Biochemist: The target is a DUF4369 domain-containing protein from Chryseobacterium: MTKKIIGIFVVLLFYPLSAQQATALSYSGGQLSTGGTLFKVDSPSSKRGLSYDEIQGTPYLNKTFSKASFIISDKVNVETAPARYNAYSDNIEFKRGDEVLALLSDNPFTRVEFSDTNQILVKLNIDDDLKGYFFEIVKDKNSLYKKVIAKFNDFVPAANSYAMDRPANFNILNPTYYINTEKGFIKRPNNKREIIDQFPEKKAALNFFFKENKIRFDKEEDLKKLVIFLNQ

The starting binder is a nanobody: QWQLVESGGGLVQAGGSLRLSCTASGFTVSTALTGWYRQTAGNEREWVAFIDKDGELIYADSVKGRFTISRDNAKNTVYLQMNSLKPEDTAVYYCAAWSFEEGRSSWGQGTPVTVSS

Backbone model:
Amino acid sequence: MTKKIIGIFVVLLFYPLSAQQATALSYSGGQLSTGGTLFKVDSPSSKRGLSYDEIQGTPYLNKTFSKASFIISDKVNVETAPARYNAYSDNIEFKRGDEVLALLSDNPFTRVEFSDTNQILVKLNIDDDLKGYFFEIVKDKNSLYKKVIAKFNDFVPAANSYAMDRPANFNILNPTYYINTEKGFIKRPNNKREIIDQFPEKKAALNFFFKENKIRFDKEEDLKKLVIFLNQ
Amino acid sequence: QWQLVESGGGLVQAGGSLRLSCTASGFTVSTALTGWYRQTAGNEREWVAFIDKDGELIYADSVKGRFTISRDNAKNTVYLQMNSLKPEDTAVYYCAAWSFEEGRSSWGQGTPVTVSS
């Protein structure tokens, strides 16, 4: 039953480690519901759900659970638990004893700080491009955010008897970047003109900066250098 | 089961005050992170104020200094005192509770608040 958490085996949810006993619980309108399993993906090609252990690759940048602080806005009311980010589901998974649970979508936590890795996730809800969890790389007057997405690639059956099947896999895509400024976000910047146009009062300084620094807009360290410069 | 019942919404003129109440059943409010969200037409819900298990108070920037959340453990009730109301505060206000230990959340049905100019 749900209060004891649920696994078929478990009636008794506290035995298996994380990979087999993940549930999402929600309660609305006086009705308790258990979510589906966290670790399954619909596979039209296989005509069933695949468990994560049947899928090559990983949806996790860091599969290991790390100590995390769950924060509302001002860091006043911190809850803590071992947690990890799932880039396929865009969700934070946390441990409660031997169980792995997901944060409910209605949770009040807008910020999750991983103490062991110093990574910070921020939950944004600004528009379609800026919805969900983003890594906060620089927090200042001008801030740098990174989005990481893991894509599921379904099983592909062999085209003929001489070909091999392609197994299902997760593929972590190249990250995308967003710069939050007083005038709004610069989304996925790909050239220096976009930056200069946003900061006309810094045009001369930015021209010099770009002349002295070869900034690749797909490299995190280069974007970090740029955003730190913007905050000077 | 966790249930939350809001009351106290209504129509008020700008600059006025309103007090919302949220009474819980099926759990004790002091064991959960309990508070308020609001939703304006065409937008997603946004959090407003929360009180945690230790009694710490958390406010959204848009309401700091104007709204006060409090808890009466004997009545199993959380209150939102809304002062200096603005037309921008017009929304449906939802009581909500969340527990890490239980892995649970609950929402009330909402109480509409209209602030006229």

Where do they meet?

Structural biologist: On target strands carrying Phe70, Ile72, Glu79 and Phe94, and a loop running through Leu103 to Phe109. Numbering is sequential along each chain, with no antibody scheme. All structures and binding effects here are computed, and none has been tested experimentally.

Biochemist: The starting nanobody is our template. Its CDR2 Lys53 forms a salt bridge with target Glu79. How does K53D alter the interaction?

Structural biologist: The predicted interaction is diminished. No reliable pose emerges, but reversing the charge probably turns attraction to Glu79 into repulsion.

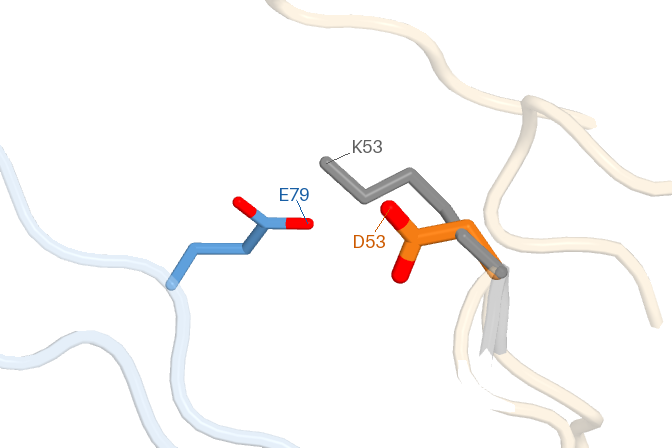
K53D beside target Glu79, with the old side chain gray, the new one orange and target residues blue. Throughout, dashed lines are the polar contacts of just the one model drawn; the description keeps to bonds found in a majority of the models.

Biochemist: Binder Ile58, also in CDR2, rests against target Ile72. Does I58N weaken binding?

Structural biologist: Yes, it is predicted to. The new contacts are uncertain, but a polar amide is probably a poor partner for that hydrophobic side chain.

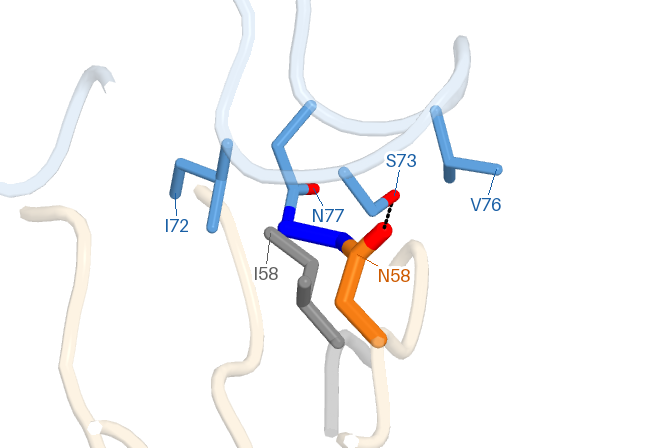
I58N with target Ile72, Ser73, Val76 and Asn77.

Biochemist: In CDR3, Trp98 lies against target Asn107 and Pro108, and Phe100 against Phe70, Glu79, Ala81, Phe94, Leu103 and Phe109. Binder Arg104 has no steady partner, while Ser105 grazes target Leu104 and Asp106. How do W98H, F100L, R104T and S105I together change binding?

Structural biologist: They erode predicted binding, leaving no dependable pose. Shrinking two aromatic side chains may cost packing, but no single substitution can be blamed.

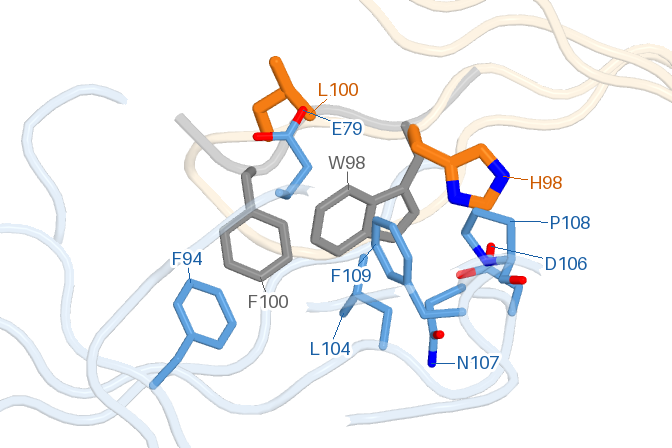
F100L and W98H with target Glu79, Phe94, Asn107, Pro108 and Phe109.

Biochemist: Binder Phe50 in CDR2 contacts target Pro108, while the binder's Leu57, Arg104 and Ser106 make no lasting contact. Does combining F50Y, L57W, R104E and S106V raise binding?

Structural biologist: It doesn't; it lowers modeled binding. The added hydroxyl may be awkward beside the proline, though four substitutions and an unresolved pose leave that speculative.

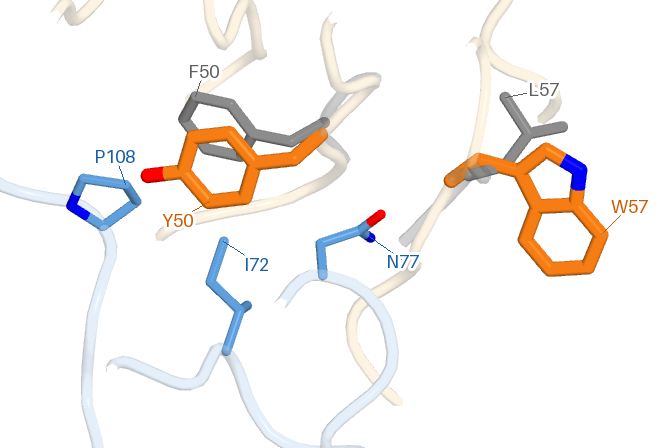
F50Y and L57W with target Ile72, Asn77 and Pro108.

Biochemist: Leu33 in CDR1 nestles against target Ile72, Pro108 and Phe109. What does L33F do to the interaction?

Structural biologist: The modeled interaction weakens. The candidate cannot be placed reliably, but since both side chains are hydrophobic, the ring's bulk or shape is the likely problem.

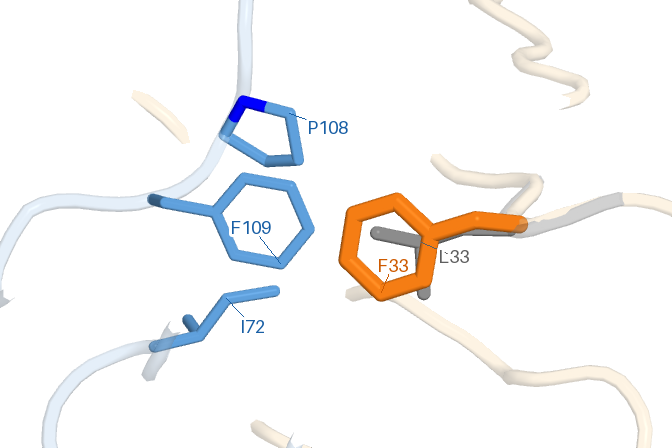
L33F with target Ile72, Pro108 and Phe109.

Biochemist: Back to binder Phe100, among the target's Phe70, Phe94 and Phe109. Does F100L alone weaken binding?

Structural biologist: No, it greatly strengthens predicted binding, and this candidate becomes the template. The pose shifts. Leu100 keeps those three rings and target Glu79, gives up Ala81 and Leu103, and gains a backbone hydrogen bond to Glu79. A smaller hydrophobe may let CDR3 settle more favorably. The earlier loss involving F100L therefore seems to depend on its companion substitutions.

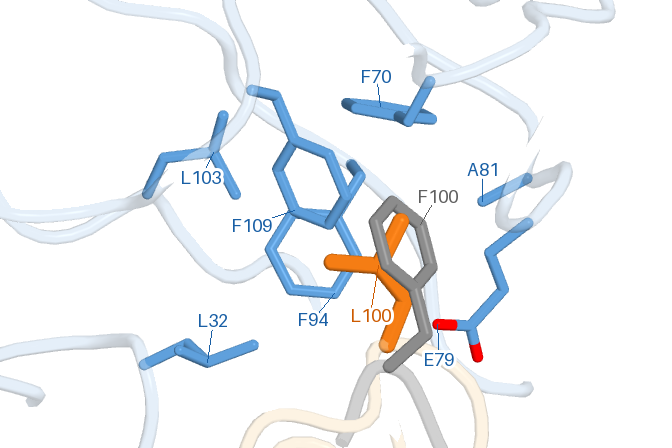
F100L with target Phe70, Glu79, Ala81, Phe94, Leu103 and Phe109.

Biochemist: In this template, binder Phe50 touches target Ile72 and Pro108. Briefly, how does F50R change binding?

Structural biologist: It sharply erodes expected binding. There is no trustworthy pose, but arginine would plausibly bury a charge against nonpolar surface.

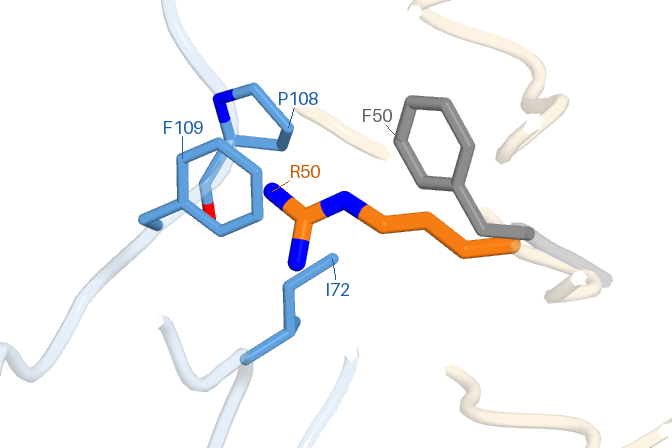
F50R with target Ile72, Pro108 and Phe109.

Biochemist: Binder Asp52 brushes target Val78, Ser99 brushes Glu79, and Gly103 brushes Arg96 and Leu101. Binder Leu100 sits in the aromatic cluster. Do D52K, S99D, L100R and G103D raise binding?

Structural biologist: They don't; predicted binding falls steeply, with no settled pose. Charge among the phenylalanines is one suspect, and a new carboxylate near target Glu79 is another.

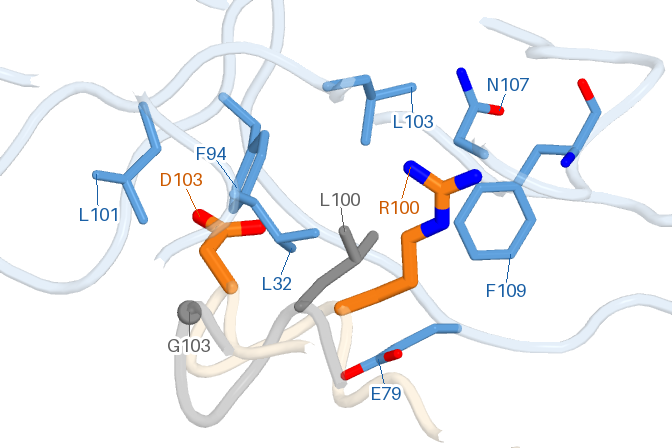
L100R and G103D with target Glu79, Phe94, Leu101 and Phe109.

Biochemist: Binder Trp98 now covers target Asp106, Asn107 and Pro108, and Ile58 still meets target Ile72. Binder Gly103 and Arg104 touch little or nothing. How do I58L, W98S, G103M and R104F alter the interaction?

Structural biologist: The computed interaction is greatly diminished. The geometry is unclear, but serine could hardly replace tryptophan's broad contact with that loop. The other substitutions may contribute too.

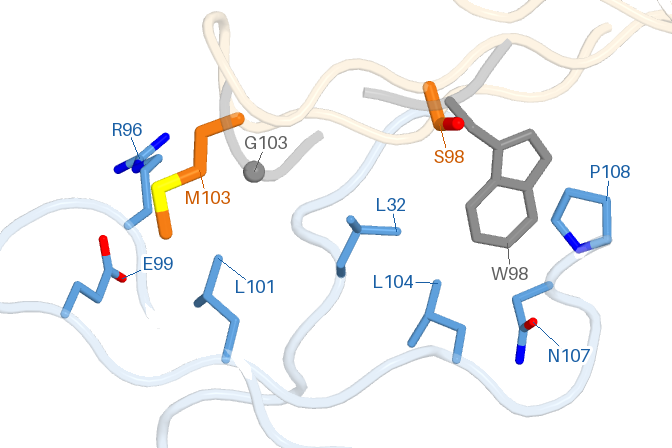
W98S and G103M with target Arg96, Leu101, Asn107 and Pro108.

Biochemist: In CDR3, Glu101 and Glu102 make backbone hydrogen bonds to target Glu79 and Arg96, respectively. Do E101F and E102D, with I58Y and L100Y at the hydrophobic contacts, weaken binding?

Structural biologist: Yes, severely, by prediction. Without a credible pose, I can only suggest that three new aromatic rings crowd the interface and disturb those bonds.

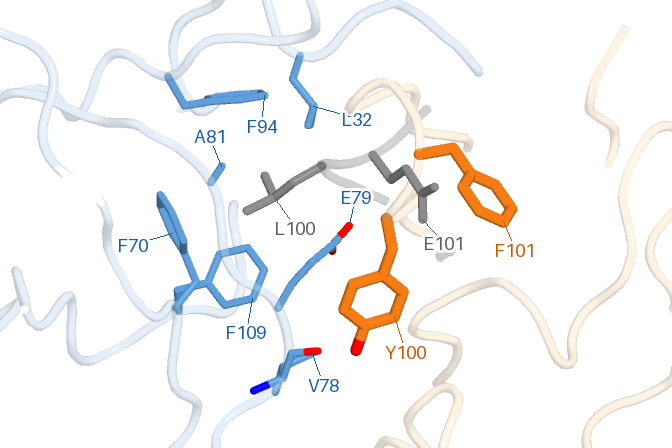
L100Y and E101F with target Phe70, Val78, Glu79 and Phe94.

Biochemist: Binder Leu33 contacts target Ile72, Val78, Pro108 and Phe109, sharing the last with binder Leu100. Ser99 and Ser105 in CDR3 skim target Glu79 and Gly29. Do L33D, S99G, L100V and S105G raise binding?

Structural biologist: No, modeled binding is much lower, and the placement is uncertain. Aspartate in a nonpolar patch, valine's shorter reach and a loop loosened by glycines could all contribute.

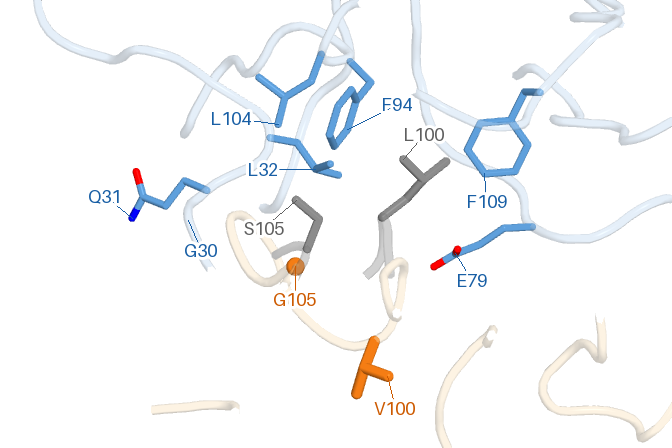
L100V and S105G with target Glu79, Phe94, Leu104 and Phe109.

Biochemist: Given how lightly binder Ser105 touches target Gly29, how does S105L alone change binding?

Structural biologist: It erodes predicted binding heavily. In a shifted pose, Leu105 meets target Leu104 and makes a backbone-to-backbone hydrogen bond with Gly29, while binder Asp52 gains packing against target Val78. These added contacts don't explain the loss.

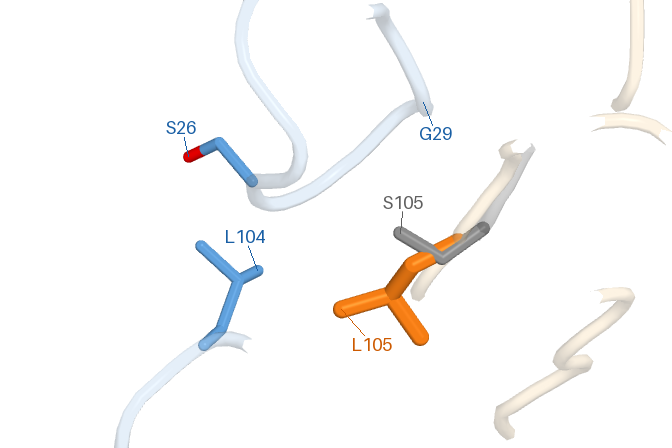
S105L with target Ser26, Gly29 and Leu104.

Biochemist: Binder Lys53 now only grazes target Val78 and Glu79. Binder Ile58, Ser99 and Leu100 still face target Ile72, Glu79 and the aromatic cluster, respectively. How do K53L, I58L, S99Y and L100E alter the interaction?

Structural biologist: It is expected to be far weaker. No convincing pose results, but Glu100 would bring a carboxylate among hydrophobic rings and near target Glu79, a plausible part of the cost.

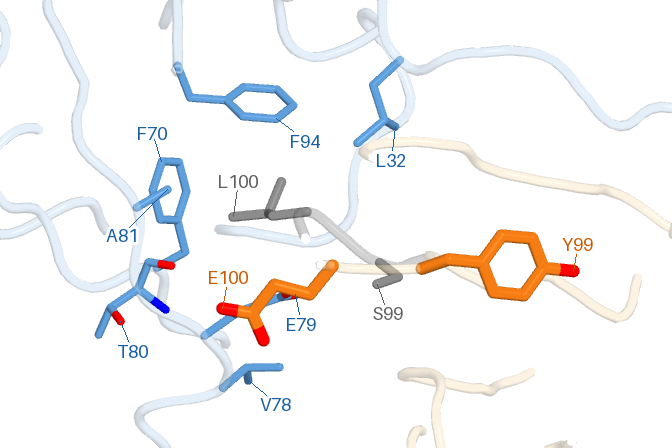
L100E and S99Y with target Phe70, Val78, Glu79 and Phe94.

Biochemist: In CDR2, Asp52 skims target Val78, Glu56 has no steady partner, and Ile58 leans on target Ile72. Binder Ser105 remains by target Gly29. Do D52T, E56N, I58A and S105A weaken binding?

Structural biologist: No, they strengthen predicted binding greatly, giving a new template. The pose shifts, and Ala58 lies against target Ile72 and Val76. The others touch lightly: Thr52 reaches target Val76, Asn77 and Val78, Asn56 reaches Val76, and Ala105 reaches Leu104. In the binder's framework, Tyr37 gains target Asp106, while Trp107 trades Asp106 for Leu104. A smaller residue at 58 and two fewer negative charges may allow a closer approach, but their effects cannot be separated.

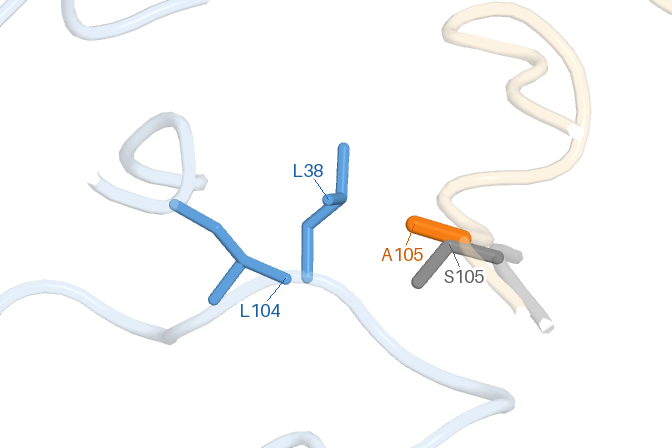
S105A with target Leu38 and Leu104.

Biochemist: Which candidate is best overall?

Structural biologist: That one, carrying D52T, E56N, I58A, F100L and S105A. Its interface is confidently modeled, and it is predicted to bind far better than the start: QWQLVESGGGLVQAGGSLRLSCTASGFTVSTALTGWYRQTAGNEREWVAFITKDGNLAYADSVKGRFTISRDNAKNTVYLQMNSLKPEDTAVYYCAAWSLEEGRASWGQGTPVTVSS

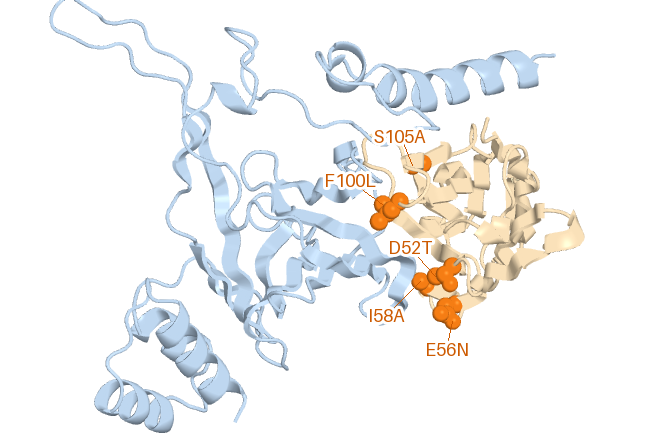
The final complex, with the target pale blue, the binder pale orange and substituted side chains as orange spheres.

Biochemist: So what does this target want from a binder?

Structural biologist: The predictions favor hydrophobic side chains of suitable size. Leucine is preferred to phenylalanine at binder position 100, against target Phe70, Phe94 and Phe109, and at 33, which ends up against Val78 and Phe109. Binder Phe50 and a small, nonpolar Ala58 cover target Ile72, while the broad Trp98 spans the target loop from Leu104 to Pro108.

The framework helps: Trp47 meets target Ile72, Ser73 and Thr110, Trp107 meets Leu104, Tyr37 bonds to the Asp106 backbone, and Glu44 pairs with Lys131. Binder Leu100 and Glu101 make backbone hydrogen bonds to target Glu79, although Glu101 also brings a like charge close.

The predictions argue against aspartate at binder position 53, arginine at 50, asparagine at 58 and leucine at 105. More tentatively, since those substitutions come in groups, they disfavor charge at 33 or 100 and a smaller side chain at 98.